Mutating an antibody against a helix-turn-helix protein

The target is a helix-turn-helix domain-containing protein from Alicyclobacillaceae: MTDELLDFKQAAEFLRVSDKVLMKLLQEENVPARKIGNQWRFSKQALINWIAEGNSRDYTKKMRDDT

The starting antibody Fv, numbered sequentially along each chain, is: VH: QVQLQESGPGLVKPSETLSVTCTVSGGSIIARNAYWGWIRQPPGKGLEWIGSIFLFGDPKYNPSLKSRVTISVDTSKNQFSLKLSSVTAADTAVYYCARIRLVVVYTPKVEITTPMDHWGQGTLVTVSS VL: DIQMTQSPSTLSASVGDSVTITCRASQSVSSYLAWYQQKPGKAPKLLIYKASILYSGVPSRFSGSGSGTEFTLTISSLQPDDFATYYCQQDYSSPWTFGQGTKLEIK

A model of the two together, with the target as the first chain:
Amino acid sequence: MTDELLDFKQAAEFLRVSDKVLMKLLQEENVPARKIGNQWRFSKQALINWIAEGNSRDYTKKMRDDT
Amino acid sequence: QVQLQESGPGLVKPSETLSVTCTVSGGSIIARNAYWGWIRQPPGKGLEWIGSIFLFGDPKYNPSLKSRVTISVDTSKNQFSLKLSSVTAADTAVYYCARIRLVVVYTPKVEITTPMDHWGQGTLVTVSS
Amino acid sequence: DIQMTQSPSTLSASVGDSVTITCRASQSVSSYLAWYQQKPGKAPKLLIYKASILYSGVPSRFSGSGSGTEFTLTISSLQPDDFATYYCQQDYSSPWTFGQGTKLEIK
Repeated sequence: MTDELLDFKQAAEFLRVSDKVLMKLLQEENVPARKIGNQWRFSKQALINWIAEGNSRDYTKKMRDDT
Repeated sequence: QVQLQESGPGLVKPSETLSVTCTVSGGSIIARNAYWGWIRQPPGKGLEWIGSIFLFGDPKYNPSLKSRVTISVDTSKNQFSLKLSSVTAADTAVYYCARIRLVVVYTPKVEITTPMDHWGQGTLVTVSS
Repeated sequence: DIQMTQSPSTLSASVGDSVTITCRASQSVSSYLAWYQQKPGKAPKLLIYKASILYSGVPSRFSGSGSGTEFTLTISSLQPDDFATYYCQQDYSSPWTFGQGTKLEIK
């Protein structure tokens, strides 16, 4: 758990997004992060789950399937 | 599976704005695991990445085109669009839309890579007087 | 910007041959390198990503290797369907850039 903490720059590199995009995600899209002092910290596993959960929230086909 | 289809006028006059729309089917453009991108190819030439957009974030643009390019999303139609202003003959190309997937790779270090795994068939846009 | 340079620009070969296409980056891209196949009038198709990982459905006669600045695509036992243009592309840093292409022609 603690072995997979990333700082802001490491998280942007991991997610393959620019610093600007990561700041926007922090402000607007509930990307999992904690602010410790003046620095952001990210769990790598939480970021992986966050990517996966976006796809798992699409339940429209299952709820509308009347077979 | 995801399918992409470009549409738009095939002929644009110099100095005007080129506009192409990509319709996505078989999946949502609101996805945390994909960028939606534009690539172009002048006839007989190579590929140039124009830009991409992730979720509702600001688009990322190729610096060579940044002052002239706009990428936008219409979530209600599951579409994303390209506008390129002030076109010249040099902007004549086949325009492709693509899904740029965020893929988690476990070797030996955990990393994310961004292959363009689905492409539209492309649409030729000619800039001519 | 990271420039991607392919060699050779054109390669002639016969069915059954093995060929190697080289891609060089102007600075390290680690292993963030993809290969695409394009036939005339068609969109590119993803073959390989992360330098060496075969995309789903790609025949095992395709293989990729390399890291840093030097990469190769190898096609063993060429089939008629393999005569096409091949592009490398780095996805290490923006702007994402492509090599100029290698046209693989039937001899």

Every structure and binding outcome here comes from computation rather than experiment.

1. Problem: What do heavy-chain R32S and N33M in CDR-H1, with L55F and F56S in CDR-H2, do to the starting design? Solution: Predicted affinity decreases. Neither antibody can be placed on the target with confidence, so no contacts explain the difference. The starting design remains the running best.

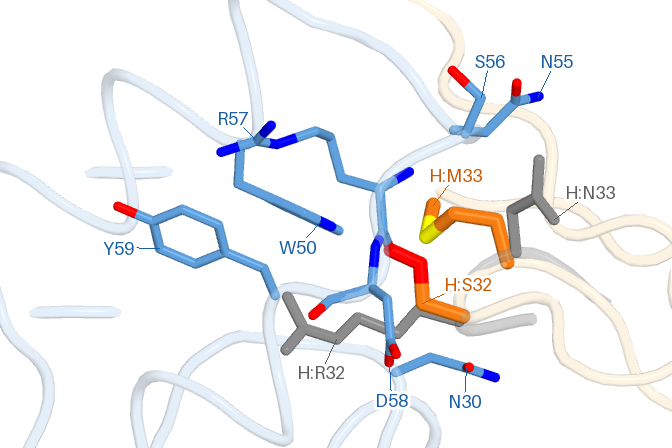
Heavy-chain R32S and N33M near target W50 and N55, with the old binder laid onto the new pose, old side chains gray, new ones orange and target residues blue. Throughout, dashed lines are the polar contacts of just the one model drawn; the text goes by what most predictions agree on, which may be fewer bonds.

2. Problem: How do heavy-chain R32W (CDR-H1), K60S (CDR-H2) and L102I (CDR-H3) fare with light-chain Y92D (CDR-L3)? Solution: This mutant is a poorer predicted binder. It removes two positive charges and adds a negative one, but its position is as uncertain as its parent's, leaving the cause unknown. The mutations are dropped.

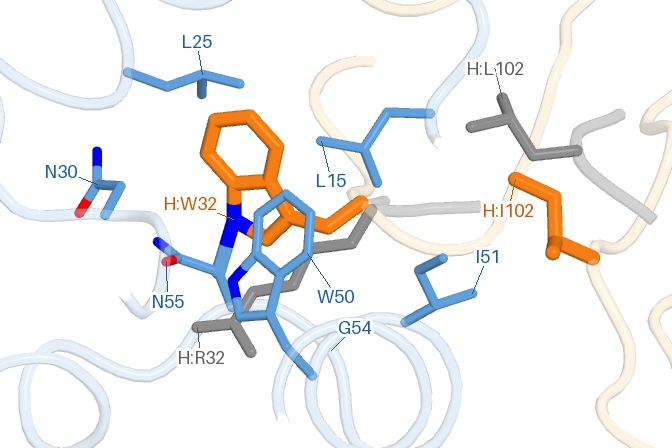
Heavy-chain R32W and L102I with target L15, W50 and I51.

3. Problem: What follows from heavy-chain G57L in CDR-H2 and V110P in CDR-H3? Solution: Predicted affinity increases, and a well-defined complex appears. Where glycine offered no side chain, L57 lies against target V21, K24 and L25, a helix surface whose greasy side chains and lysine stem suit leucine. P110 rests on target K44 and I48 and may stiffen its loop. Either could contribute, and both enter the new running best.

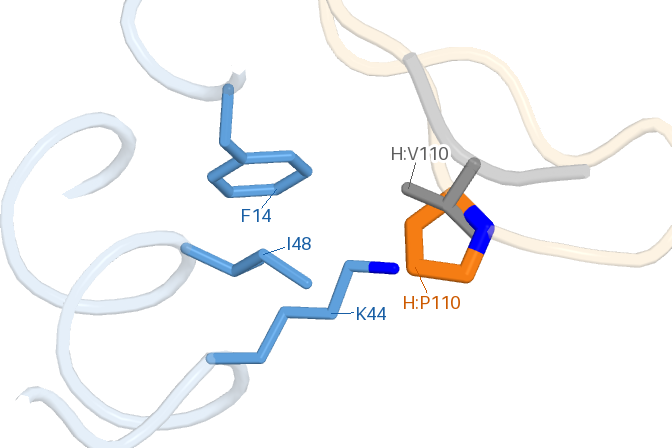
Heavy-chain V110P with target F14, K44 and I48.

4. Problem: What is the effect of heavy-chain D58S in CDR-H2 with light-chain Y32R in CDR-L1? Solution: The pair is expected to reduce affinity sharply. Heavy-chain D58 forms salt bridges with target K20 and K24, which serine cannot supply. Light-chain Y32 leans on target R16, where another arginine could be repelled. Both changes plausibly disturb the charge match, and the mutant has no reliable placement. Neither is kept.

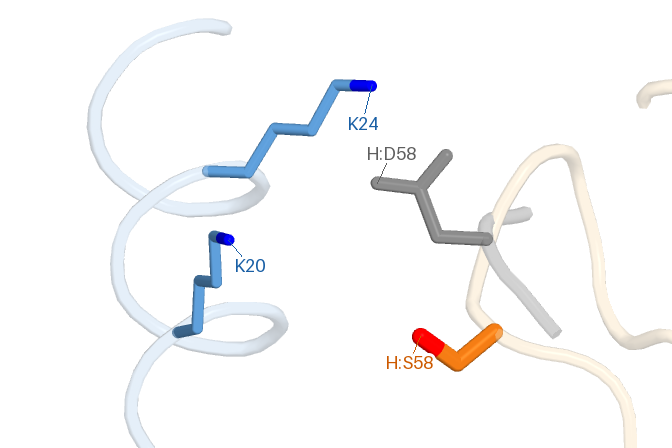
Heavy-chain D58S with target K20 and K24.

5. Problem: How does the running best respond to heavy-chain R32W in CDR-H1 and T114Q in CDR-H3? Solution: They are predicted to be deleterious. R32 hydrogen-bonds to the backbone of target W50, contacts W50 and G54, and forms a salt bridge with E53. Tryptophan lacks the charge for that bridge, while glutamine may fit less well than T114 beside target R16. The mutant's docking is too uncertain to test either idea, and it is set aside.

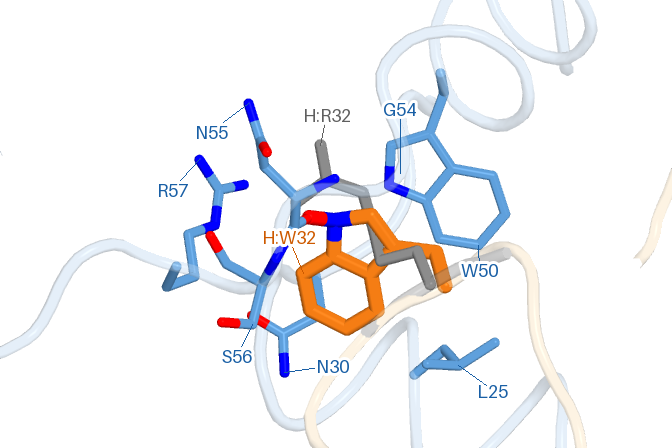
Heavy-chain R32W with target W50, G54 and N55.

6. Problem: What happens with heavy-chain N33H in CDR-H1 and light-chain Y32M in CDR-L1? Solution: The combination is predicted to be neutral. Heavy-chain N33 only grazes target I51 and G54, whereas histidine settles against N55. Light-chain M32 keeps little of tyrosine's contact with target R16. Elsewhere, heavy-chain Y35 gains packing with R16, while I112 loses it with target L15, R16 and I51. Gains and losses may cancel, and the running best is unchanged.

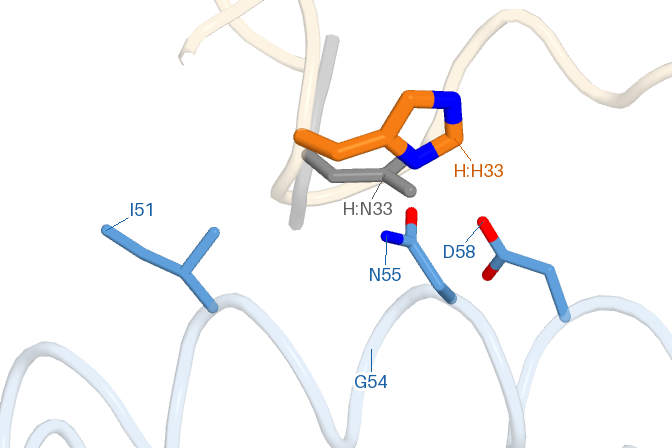
Heavy-chain N33H with target I51, G54 and N55.

7. Problem: What comes of heavy-chain Y35F in CDR-H1 and F56L in CDR-H2? Solution: The mutant is a far better predicted binder. Y35 hydrogen-bonds to the backbone of target R16; without the hydroxyl, F35 instead nestles against R16 and V17. Position 56 has no lasting target contact either way. Heavy-chain F54 and L55 gain contacts with target L25 and E29, respectively, while I30 leaves target Y59. Closer nonpolar packing may outweigh the lost bond, though neither mutation is tested alone. Both join the running best.

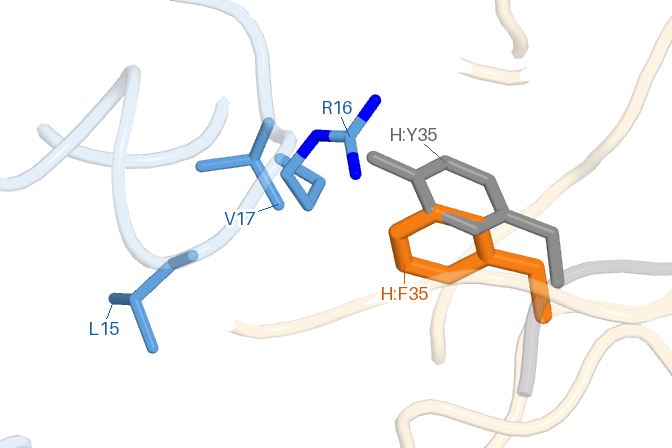
Heavy-chain Y35F with target L15, R16 and V17.

8. Problem: What do heavy-chain F35S (CDR-H1), L55D (CDR-H2) and I112Y (CDR-H3) do alongside light-chain Y32P (CDR-L1)? Solution: Predicted affinity decreases steeply, and no dependable pose remains. Heavy-chain F35 and light-chain Y32 give up the rings that meet target R16. Tyrosine may crowd the space I112 fills against target F14, L15 and R16, and aspartate at 55 could repel target E29. Blame cannot be divided, and all four are discarded.

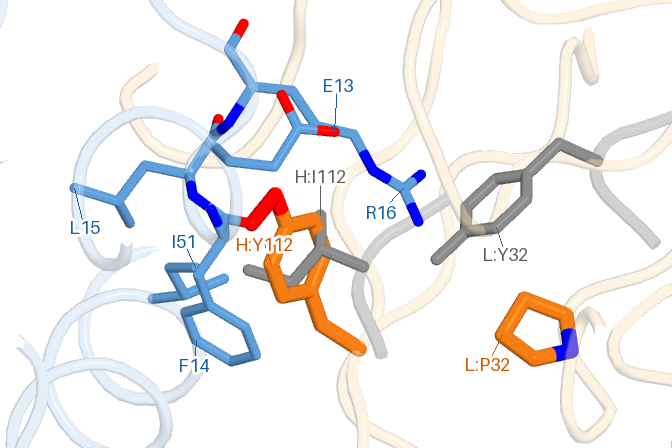
Heavy-chain I112Y and light-chain Y32P with target F14, L15 and R16.

9. Problem: How about heavy-chain I29V and I30L in CDR-H1, heavy-chain T113V in CDR-H3 and light-chain W96Y in CDR-L3? Solution: Together they are expected to enhance affinity. Heavy-chain position 29 stays off the target, and L30 now brushes target G54. Heavy-chain 113 and light-chain 96 skim target R16 before and after. The pose shifts, and heavy-chain K60 gains a hydrogen bond to the R16 backbone, so the benefit may be indirect. This mutant becomes the running best.

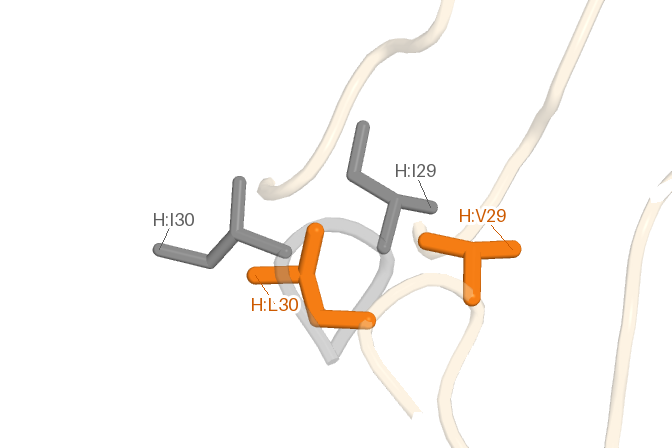
Heavy-chain I29V and I30L, with no target residue near enough to draw.

10. Problem: What results from heavy-chain F54Y in CDR-H2 and I112H in CDR-H3? Solution: They are predicted to be strongly deleterious. F54 sits against target V17, L25 and W50, while I112 contacts target F14, L15 and R16 and hydrogen-bonds to R16 through its own backbone. Both mutations bring polar groups to largely hydrophobic surroundings, which may explain why the mutant cannot be docked convincingly. The running best stands.

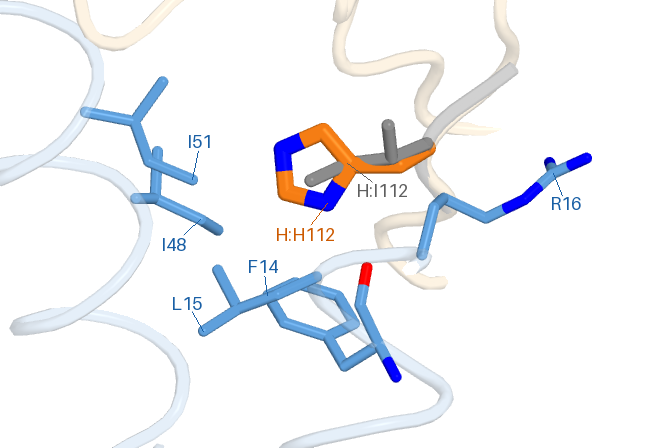
Heavy-chain I112H with target F14, L15 and R16.

11. Problem: What changes with heavy-chain V104T in CDR-H3 and light-chain Y49N in the framework? Solution: Predicted affinity decreases. Threonine retains valine's contact with target I48, and light-chain position 49 makes no consistent target contact in either form. The pose moves, and a hydroxyl may suit I48 less than a methyl does, but the contacts offer no clear explanation. Neither mutation is retained.

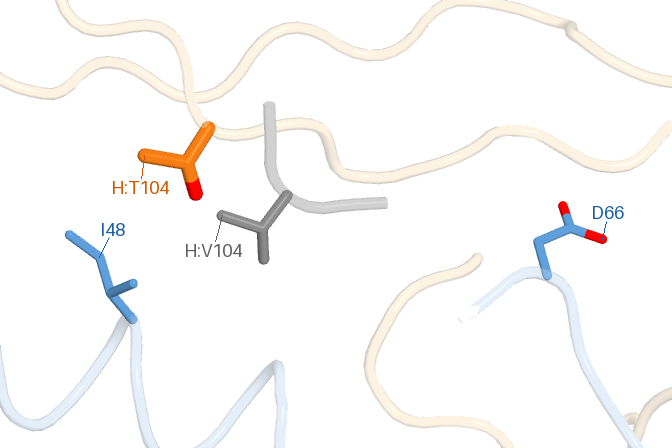
Heavy-chain V104T with target I48 and D66.

12. Problem: How do heavy-chain F35N in CDR-H1 and T114Y in CDR-H3 compare with the running best? Solution: They yield a much poorer predicted binder. Y114 keeps threonine's contact with target R16 and adds a hydrogen bond to the backbone of target L15, but N35 loses the ring's hold on R16 and V17. In the shifted pose, heavy-chain F54 parts from target L25 and W50, and heavy-chain L55 from target E29. One new bond apparently cannot repay that packing, and the pair is dropped.

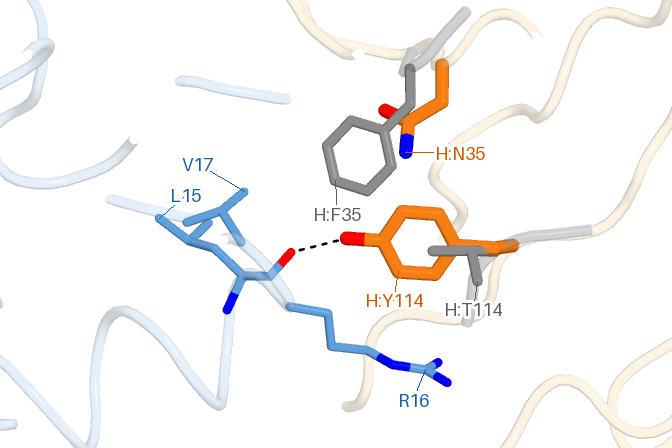
Heavy-chain T114Y and F35N with target L15, R16 and V17.

13. Problem: What do heavy-chain P110V and M116I, both in CDR-H3, do? Solution: Predicted affinity is essentially unchanged. The pose shifts, but valine preserves proline's backbone hydrogen bond and packing with target K44, exchanging target I48 for F14. Position 116 stays clear of the target. Proline therefore seems dispensable here, hinting that G57L mattered more in mutant 3. The running best keeps P110 and M116.

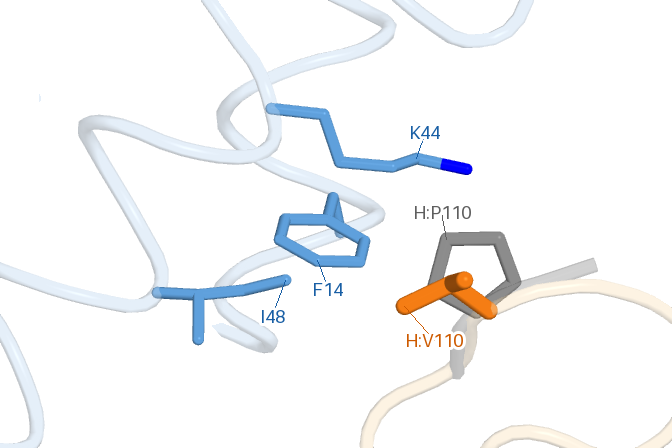
Heavy-chain P110V with target F14, K44 and I48.

14. Problem: What follows from heavy-chain F35H (CDR-H1) and L57G (CDR-H2) with light-chain Y55Q (CDR-L2) and Y96F (CDR-L3)? Solution: The set is expected to reduce affinity greatly. Heavy-chain H35 only skims target L15, R16 and V17, and G57 retains just a trace of leucine's contact, at target V21. Light-chain 55 remains off the target, and 96 still grazes R16. As the pose shifts, heavy-chain L56 gains a backbone hydrogen bond to target K24, but heavy-chain D58 loses its K24 salt bridge, and F54 and L55 leave target L25 and E29. Looser packing is the likely cause, and nothing carries forward.

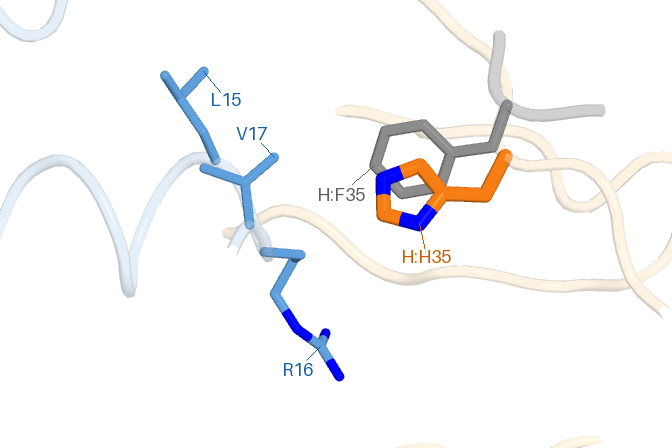
Heavy-chain F35H with target L15, R16 and V17.

15. Problem: What is the effect of heavy-chain L55I in CDR-H2 and Y106A in CDR-H3? Solution: The mutant is a poorer predicted binder. Position 55 moves from target E29 to S56, and alanine loses tyrosine's faint contact with target I48. In the altered pose, heavy-chain L30 gains a backbone hydrogen bond with target S56 and packing with target D58, while heavy-chain R32 forms a salt bridge with target E29. These contacts do not explain the decline. Both mutations are left behind.

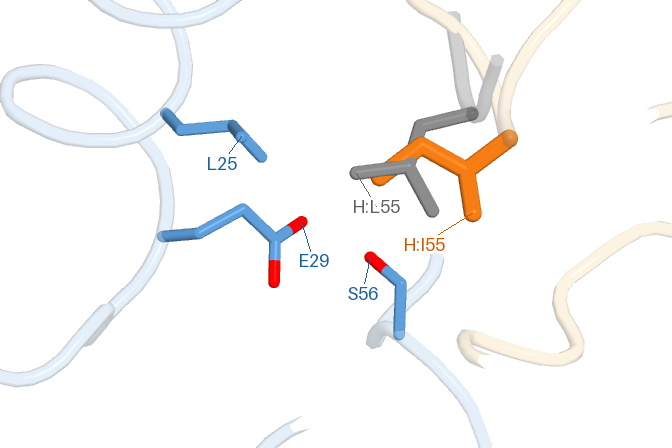
Heavy-chain L55I with target L25, E29 and S56.

16. Problem: How do heavy-chain L55F in CDR-H2 and V113T in CDR-H3 fare? Solution: Predicted affinity decreases substantially. Phenylalanine contacts target E29 as leucine does, and threonine, like valine, just reaches target R16. However, the pose shifts and heavy-chain F54 loses target W50. The larger ring may displace its neighbor, though the return to T113 could also matter. The running best stays.

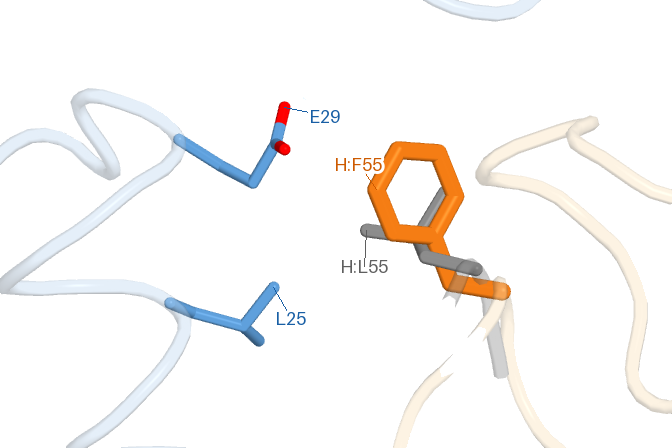
Heavy-chain L55F with target L25 and E29.

17. Problem: What happens with heavy-chain L55R and L57S in CDR-H2, plus L102K and V105Y in CDR-H3? Solution: They are predicted to be highly deleterious, and the binding position becomes uncertain. Arginine might pair with target E29, which L55 contacts, but serine removes the bulk L57 sets against target V21, K24 and L25. Lysine adds charge where L102 brushes target L15 and I51, and V105 has no stable contact to lose. Lost hydrophobic surface is a plausible cause, and none is kept.

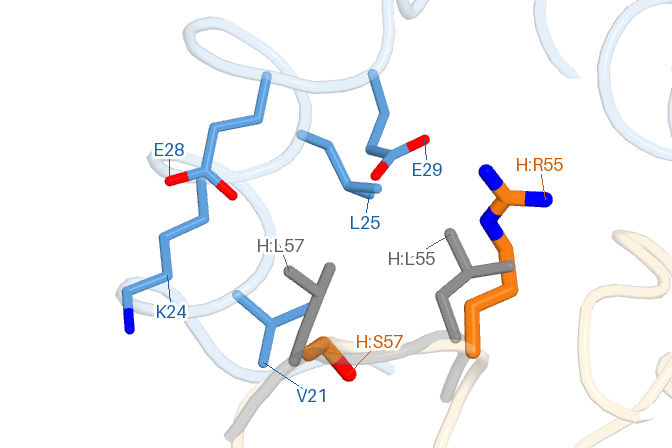
Heavy-chain L57S and L55R, laid onto the earlier design's pose, with target V21, K24, L25 and E29.

Mutant 9 is the overall best, a far better predicted binder than the start. It carries heavy-chain I29V, I30L, Y35F, F56L, G57L, V110P and T113V, plus light-chain W96Y: VH: QVQLQESGPGLVKPSETLSVTCTVSGGSVLARNAFWGWIRQPPGKGLEWIGSIFLLLDPKYNPSLKSRVTISVDTSKNQFSLKLSSVTAADTAVYYCARIRLVVVYTPKPEIVTPMDHWGQGTLVTVSS VL: DIQMTQSPSTLSASVGDSVTITCRASQSVSSYLAWYQQKPGKAPKLLIYKASILYSGVPSRFSGSGSGTEFTLTISSLQPDDFATYYCQQDYSSPYTFGQGTKLEIK

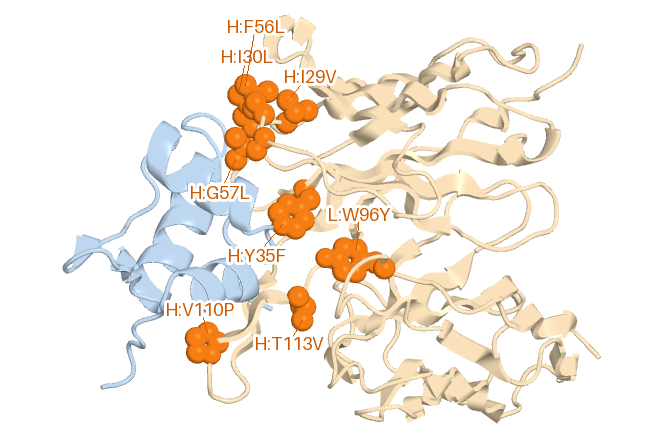
The whole final complex, with the target pale blue, the binder pale orange and side chains that differ from the start as orange spheres.

What does this target want? Because mutations come in groups, each preference is an inference. The predictions favor a hydrophobic heavy-chain core: F35 against target R16 and V17, F54 against V17, L25 and W50, L57 against V21, K24 and L25, and I112 against F14, L15 and R16. They also favor leucine at heavy-chain 55 beside target E29 and valine at 104 beside target I48, while heavy-chain 110 accepts proline or valine at target K44.

Around that core, the models favor an acid at heavy-chain 58 for target K20 and K24, and arginine at heavy-chain 32 for the W50 backbone. Target R16 is a hub, met by light-chain Y32 and heavy-chain T114 and hydrogen-bonded by heavy-chain K60 and the backbones of heavy-chain I112 and light-chain D91 and Y92. The predictions argue against polar replacements in the core, shrinking heavy-chain 35 or 57, adding positive charge beside target R16, and trading established packing for a single hydrogen bond.